# Substitutions in a minibinder against UPF0102 protein AVL61_04140

The target is UPF0102 protein AVL61_04140, from Micrococcaceae.

Target sequence: MGARPGSRRGPSGRRRPVSEELGARGERLAAAHLEARGYRVLARNWRALPSRDGLRGEADLVAEHDGRVVVVEVKTRSSLRYGHPLESITRQKIVRLHRLAAAWARAHGRDPRVIRVDAVAITFAHDGVPEIEVLRQIQ

Starting minibinder sequence: MKVKYDPDVGKRIIRRVIKIAKKFIGKNTTIVYESSKKKKVYQATIKNKDGKVTIEIEFIKELR

Folding the sequences together gives this model.
């Protein structure tokens, strides 16, 4: 009867890869950094649903800035070995992020044409002091 | 493609901004780039007119 004692780290186990822990910390730093610059964070890890929103995807941060709904993509790296984090954002991802921003706006009574997409790169370099880089209004 | 920049912008920053900006060629857009370690904010304006792409990189301000 103990052949399957729940040794697998399923949803109840809460085990997370190191990259997910780093990403969560990066997201918190990005949110704090943006709030210090006049952004107001409205949602974190917002997931669009196909049945409700017409697409699948997750926005790392949703914020308001300059009167716009802003979806913010957060990229975190623990090493300079992987090149610059923002260089990994593809054109297909940018299109999806715009669609997520419009979907969030529509779902929350905002104008889906008054949106923006930003990106934040966080590099936890060897000295432990994170470098934070912001790109605003990527299309 | 023509790139204009302030004399104070380092060549490494220019290369990084250009590489990122190439993803947006074909759109008129403004990218604000800031680095917490260098404590500086730059702006890159990408303009497309008559098939010509111009990228202008300006120093905006120091942080703190």
């Amino acid at each position: 009867m103990g052949a399957r004692p729940g040794s697998r780290r399923g949803p109840s186990g809460r085990r997370r890869p190191v990259s997910e822990e780093l990403g969560a910390r990066g997201e918190r730093l990005a949110a704090a950094h943006l709030e210090a610059r006049g952004y107001r964070v409205l949602a974190r890890n917002w997931r669009a649903l196909p049945s409700r929103d017409g697409l699948r995807g997750e926005a790392d941060l949703v914020a308001e800035h300059d009167g716009r709904v802003v979806v913010v993509e957060v990229k975190t790296r623990s090493s300079l070995r992987y090149g610059h984090p923002l260089e990994s954002i593809t054109r297909q991802k940018i299109v999806r992020l715009h669609r997520l921003a419009a979907a969030w706006a529509r779902a929350h009574g905002r104008d889906p044409r008054v949106i923006r997409v930003d990106a934040v790169a966080i590099t936890f370099a060897h000295d432990g002091v994170p470098e934070i880089e912001v790109l605003r209004q990527i299309q | 493609m023509k790139v204009k920049y302030d004399p104070d912008v380092g060549k490494r920053i220019i290369r990084r901004v250009i590489k990122i900006a190439k993803k947006f060629i074909g759109k008129n857009t403004t990218i604000v780039y800031e680095s917490s370690k260098k404590k500086k904010v730059y702006q890159a304006t990408i303009k497309n007119k008559d098939g010509k792409v111009t990228i202008e990189i300006e120093f905006i301000k120091e942080l703190r």

All structures and changes in binding described here come from computation, not from measurement.

## Variant 1: K23R + F24R + S35N

On the binder's first helix, K23 hydrogen bonds to the backbone of target E87, and F24 rests against target I94 and I138. On its second strand, S35 hydrogen bonds to target E131.

Together, the substitutions are predicted to be tolerated, without gain, so the starting design remains the parent, the best design so far. R23 and N35 keep the old hydrogen bonds, and binder K37 adds one to the backbone of target V129. R24 loses I94 but still touches I138, perhaps because arginine's hydrocarbon stem partly substitutes for the ring.

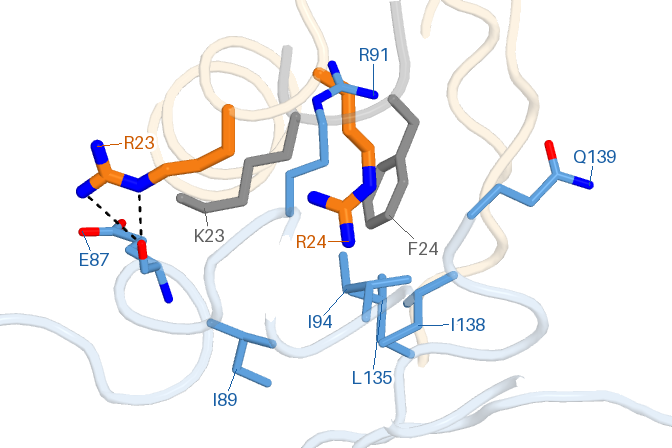
K23R and F24R, with old side chains in gray, new ones in orange and target residues, including E87, I94 and I138, in blue. These views use one predicted model apiece and draw its polar contacts as dashes; the text counts only contacts that most of the models share.

## Variant 2: R16K + K19S

In the binder's helix, R16 lies against target H84 and forms a salt bridge with target E133, while K19 pairs with target E87.

The modelled interaction stays about as strong, and the parent is kept. K16 retains arginine's partners and also reaches target E131, S19 hydrogen bonds to E87, and binder K27 gains a hydrogen bond to the backbone of target Q139. These polar contacts may offset the lost salt bridge at position 19.

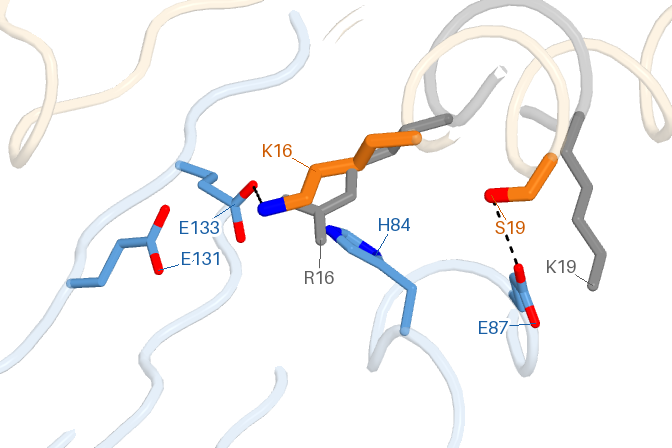
R16K and K19S beside target H84, E87, E131 and E133.

## Variant 3: P7K + S35N + S36Y

Binder P7 sits in a loop with no lasting target contact. In the strand, S35 hydrogen bonds to target E131, and S36 pairs backbone to backbone with target I132.

This combination is predicted to boost binding and becomes the parent. Y36 preserves the backbone pairing and lays its ring against target H33, R37, I132 and V134. N35 only grazes the target, and K7 remains unengaged. Binder K23 now touches target I89 and binder K37 gains a salt bridge with E131, while binder E34 loses one with target R37. Tyrosine covering surface beyond serine's reach is the likeliest explanation, although it is not tested alone.

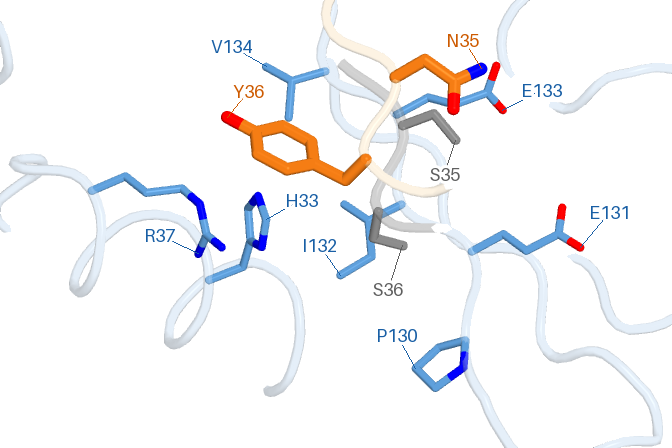
S36Y and S35N with target H33, R37 and P130 through V134.

## Variant 4: F24M + E34P

The parent's F24 contacts target I94, I138 and Q139. Its strand residue E34 makes a backbone hydrogen bond with target V134 and a salt bridge with target R136.

The modelled interaction gets weaker, and the variant, which has no reliable placement on the target, is dropped. Proline lacks both the amide hydrogen used in strand pairing and glutamate's charge, making E34P a plausible cause, though F24M may contribute.

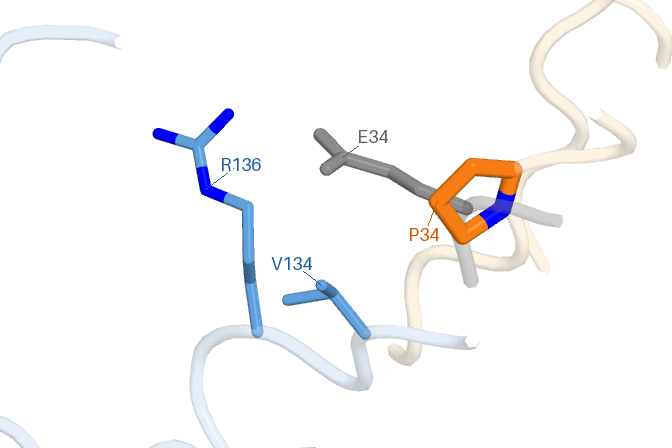
E34P laid onto the parent's pose, near target V134 and R136.

## Variant 5: T29L + E34L

Both positions lie in the binder's second strand, where T29 hydrogen bonds to target Q139 and E34 engages target V134 and R136.

The pair is predicted to be severely damaging, and the parent stands. No trustworthy complex emerges to show new contacts. Leucine can still pair through its backbone, so the cost may lie in losing the polar side chains that meet Q139 and R136.

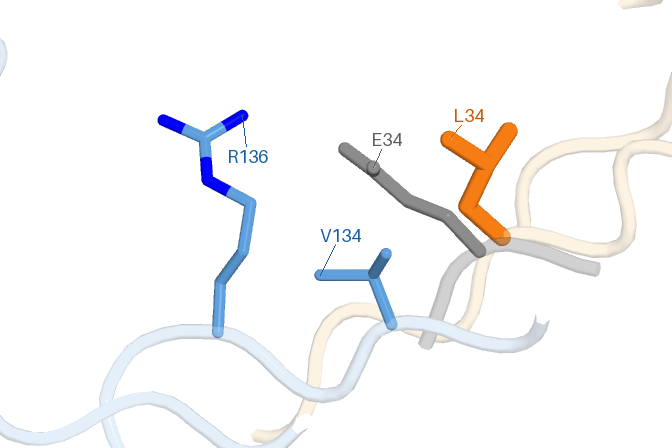
E34L superimposed on the parent's pose, with target V134 and R136.

## Variant 6: Y33L + E34L

Binder Y33 hydrogen bonds to target E133 and lies across E133 and L135. Its neighbor E34 holds the salt bridge to target R136.

Predicted binding falls sharply, and neither substitution is kept. The bound arrangement is uncertain, but leucines could supply neither the tyrosine's hydrogen bond nor the salt bridge. E34L is common to this loss and the previous one, which implicates it without isolating it.

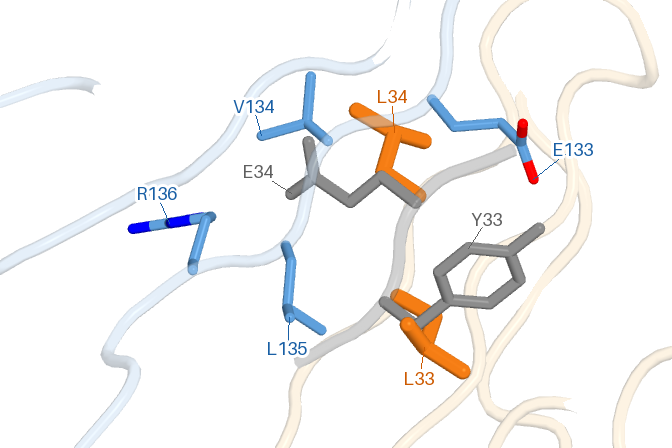
E34L and Y33L laid onto the parent's pose, along target E133 through R136.

## Variant 7: Y33V

Only binder Y33 changes here, giving up the phenol ring that contacts target E133 and L135.

The substitution is predicted to be harmful and is set aside, with no dependable pose to inspect. Valine generally suits strands, so the loss probably reflects its short reach and missing hydroxyl. Tyrosine can serve an acidic and a hydrophobic neighbor at once.

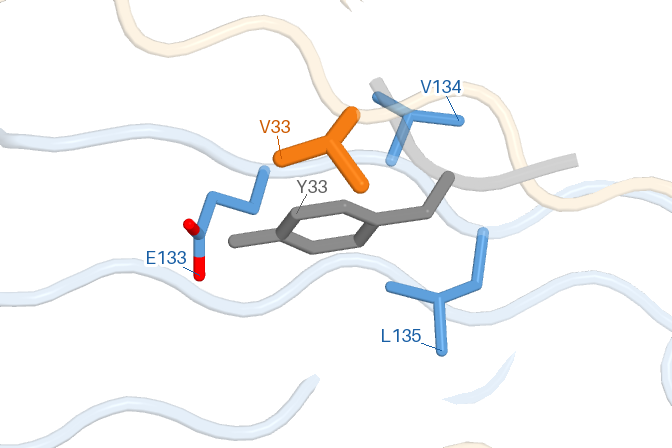
Y33V beside target E133, V134 and L135.

## Variant 8: K23A + Y33F + K37R

The parent's K23 hydrogen bonds to the backbone of target E87 and I89 and touches target I94. Binder Y33 bonds to target E133, and binder K37 forms a salt bridge with target E131.

These changes are predicted to diminish binding, so the parent stays. The new contacts cannot be read with confidence. Arginine preserves the charge at 37, which leaves the shortened side chain at 23 and the missing hydroxyl at 33 as likelier causes.

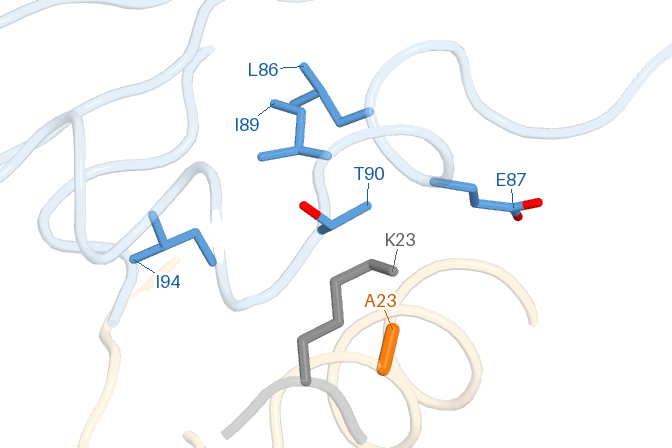
K23A among target L86, E87, I89, T90 and I94.

## Variant 9: R16E + Y33F + Y36L

Binder R16 hydrogen bonds to target H84 and shares target E133 with binder Y33. Binder Y36 covers target H33, R37, I132 and V134.

The result is a weaker modelled interaction with no well-defined pose, and it is not carried forward. E133 would lose its polar partners at 16 and 33 and might repel the new glutamate. Leucine also offers less surface at 36, so any of these changes could matter.

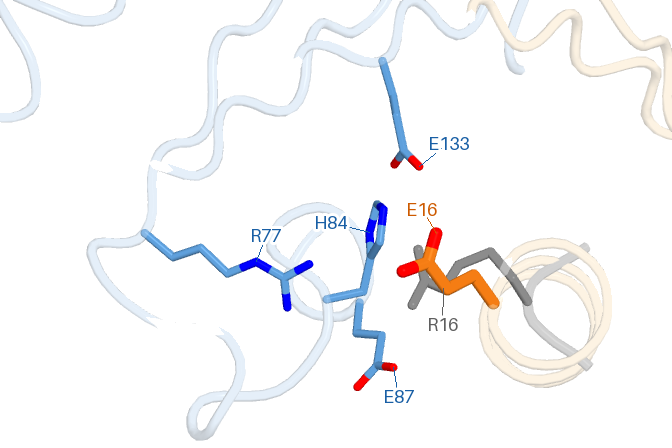
R16E near target R77, H84, E87 and E133.

## Variant 10: R16Q + K19P + K23D

These substitutions remove positive charge from the binder's helix. R16 contacts target H84 and E133, K19 pairs with target E87, and K23 bonds to the backbone of target E87 and I89.

The set is predicted to be harmless but no improvement, leaving the parent in place. Q16 and P19 make only glancing contact, and binder F24 loses target I138. However, D23 forms a salt bridge with target R91, and binder R12 takes over E133. Such alternative charge pairs may explain the tolerance, even with a proline, which usually strains a helix.

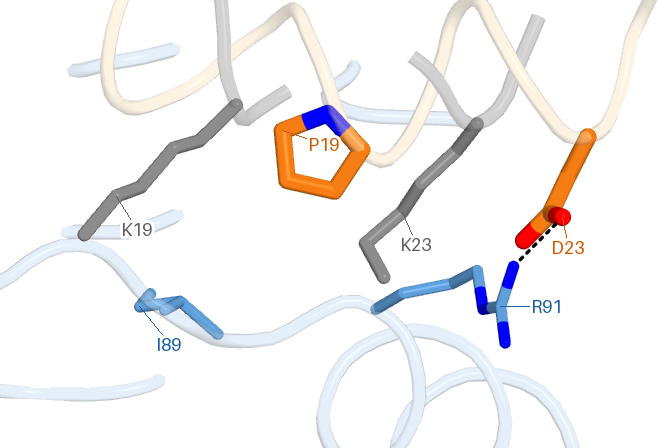
K23D and K19P near target I89 and R91, with the parent laid onto the variant's pose.

## Variant 11: N35Y + Y36N

Adjacent residues of the binder's strand trade places. N35 only brushes target I132 and E133, whereas Y36 sits against target H33, R37, I132 and V134.

The swap is predicted to be very harmful and is discarded, with no convincing bound structure. Successive side chains in a strand point to opposite faces, so a tyrosine at 35 probably cannot cover the patch vacated at 36.

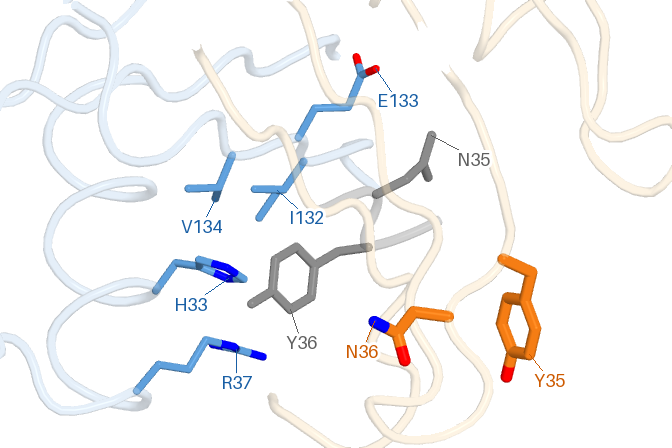
Y36N and N35Y laid onto the parent's pose, with target H33, R37 and I132 through V134.

## Variant 12: K23E + V32I

Binder K23 hydrogen bonds to the backbone of target E87 and I89. In the strand, V32 pairs with the backbone of target R136 and leans against that residue.

The modelled interaction gets stronger, making this the new parent. E23 gives up lysine's hydrogen bonds and touches target T90, while I32 keeps valine's contacts. The larger isoleucine may fit R136 more closely, but the contacts do not clearly explain the gain or assign it to either substitution.

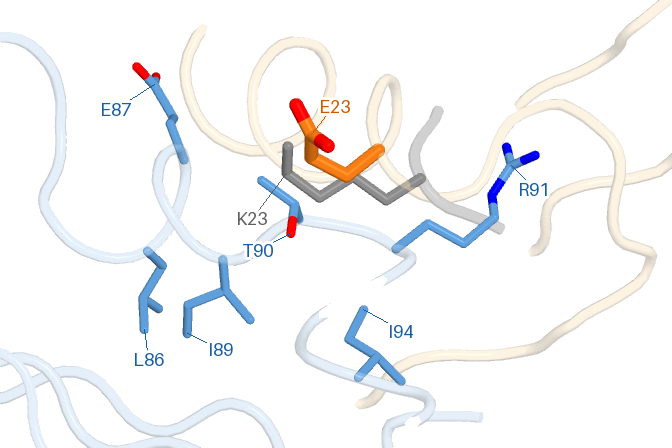
K23E with target residues including E87, I89, T90 and R91.

## Variant 13: K38D

Binder K38 lies in the loop just after the second strand and has no persistent target contact.

Reversing its charge is predicted to be advantageous, and K38D joins the parent. D38 makes no lasting contact either, so the interface offers no direct explanation. An acid might ease repulsion within this lysine-rich stretch of the binder.

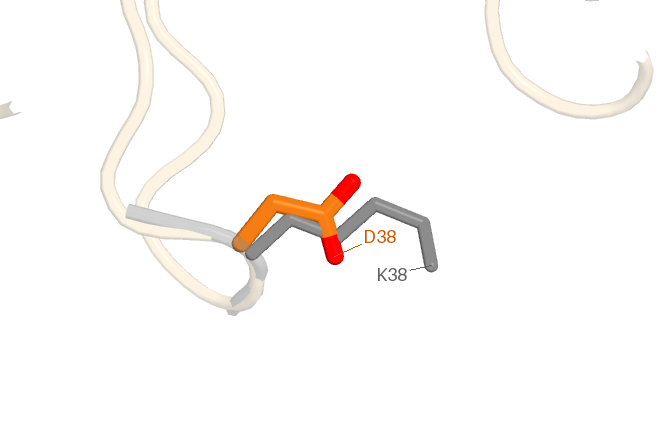
K38D, with no target residue close enough to be drawn.

## Variant 14: R16H + K19T + I31A

In the current parent, R16 bonds to target H84 and pairs with target E87 and E133, close to the like charge of target R77. Binder K19 touches E87, and strand residue I31 rests on target L135.

The modelled interaction gets much weaker, and the parent is retained. H16 touches only E87, T19 disengages and A31 scarcely reaches the target. The binder shifts, with its F24 leaving target I94 and I138 for Q137 and its T30 pairing with the backbone of I138. Since other replacements at 16 and 19 are tolerated, lost hydrophobic bulk at 31 is a reasonable suspect.

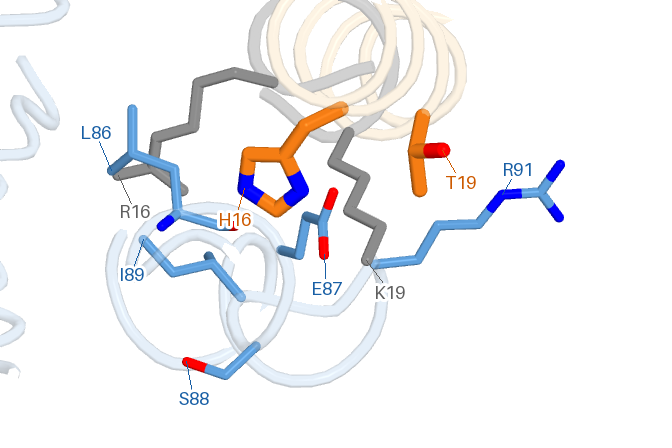
R16H and K19T near target L86 through I89 and R91, with the parent laid onto the variant's pose.

## Variant 15: F24M + Y33V + Y36L

Each substitution removes an aromatic ring from the binder. F24 meets target I94 and I138, Y33 meets target E133 and L135, and Y36 covers the patch around target H33 and I132.

Binding is predicted to diminish greatly, and the variant is dropped without a credible pose. Y33V is already damaging alone in an earlier parent, and losing the other rings may deepen the effect.

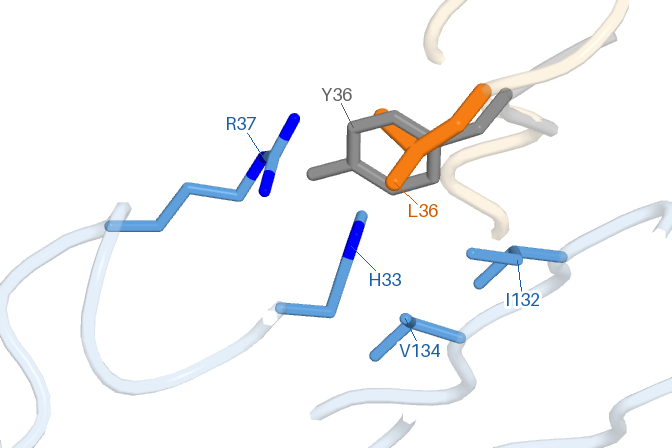
Y36L laid onto the parent's pose, against target H33, R37, I132 and V134.

## Variant 16: F24V + Y33R

Binder F24, against target I94 and I138, becomes smaller. Binder Y33, over target E133 and L135, becomes positively charged.

The pair is predicted to be highly damaging, so the parent is unchanged. The binder's position is unresolved. Arginine could in principle pair with E133, but it may cover L135 poorly, while valine at 24 has less reach and is less suited to a helix.

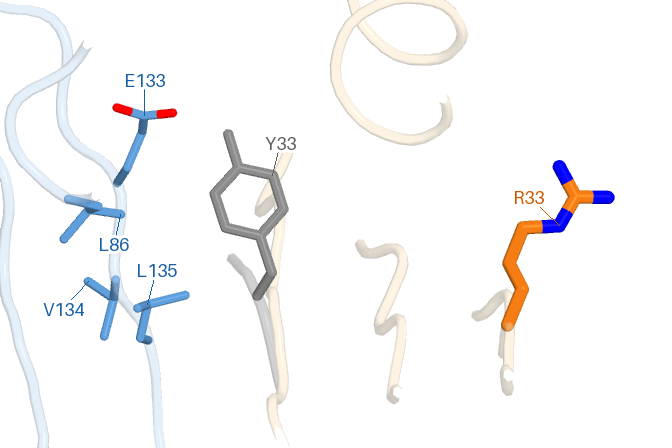
Y33R superimposed on the parent's pose, with target L86, E133, V134 and L135.

## Variant 17: E23K + F59Y

Binder E23, which touches target I89 in this parent, returns to lysine. F59, in the binder's fourth strand, has no sustained target contact.

The modelled interaction gets much stronger, and both substitutions are kept. K23 again hydrogen bonds to the backbone of target E87 and I89, while Y59 stays out of the interface. Binder F24 adds target L86 and I89, and binder R12 gains a salt bridge with target E131. Hydrogen bonds from binder K27 and T29 to target Q139 are lost. Lysine may help seat the helix, but an earlier variant improved while losing it, so an indirect contribution from Y59 remains possible.

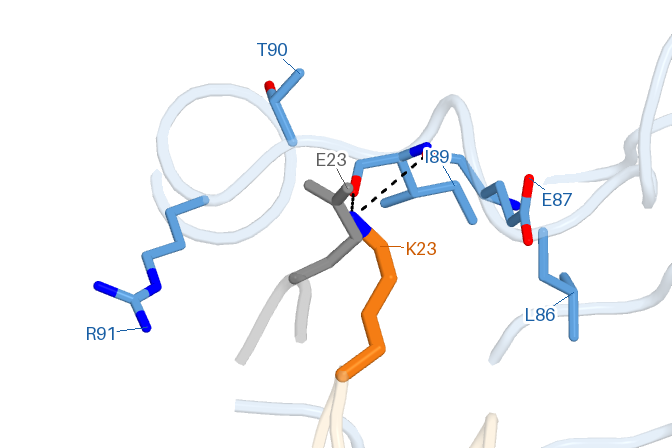
E23K beside target L86, E87, I89, T90 and R91.

## The resulting design: P7K + V32I + S35N + S36Y + K38D + F59Y

Variant 17 is the best design overall and is predicted to bind far more strongly than the start, with a confidently modelled interface.

Final sequence: MKVKYDKDVGKRIIRRVIKIAKKFIGKNTTIIYENYKDKKVYQATIKNKDGKVTIEIEYIKELR

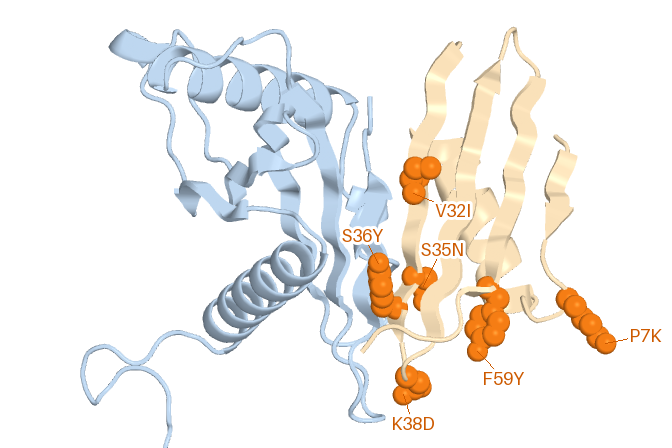
The whole final complex, with the target in pale blue, the binder in pale orange and side chains that differ from the start as orange spheres.

## What this target wants from a binder

The predictions favor a binder strand whose positions 32, 34 and 36 pair with the backbone of target R136, V134 and I132. Along it they favor isoleucine at 31 against target L135, a branched hydrophobic residue at 32, tyrosine at 33 for target E133 and L135, glutamate at 34 for R136, and tyrosine at 36 against target H33 and R37. Among these preferences, only Y33 is supported by a lone substitution.

On the helix, the best model places binder I20 against target L86 and L135, with F24 also reaching target I89, I94 and I138. Binder R12 and R16 meet target E131 and E133, and K23 bonds to the target backbone, though positions 16, 19 and 23 accept varied chemistry in some combinations. Binder D38 is favored over lysine, despite ending near the like charge of target D127.

The predictions argue against replacing binder Y33. With less certainty, because the changes come in groups, they also disfavor shrinking I31, putting proline or leucine at 34, exchanging Y36 for leucine or asparagine, and using methionine or valine at 24.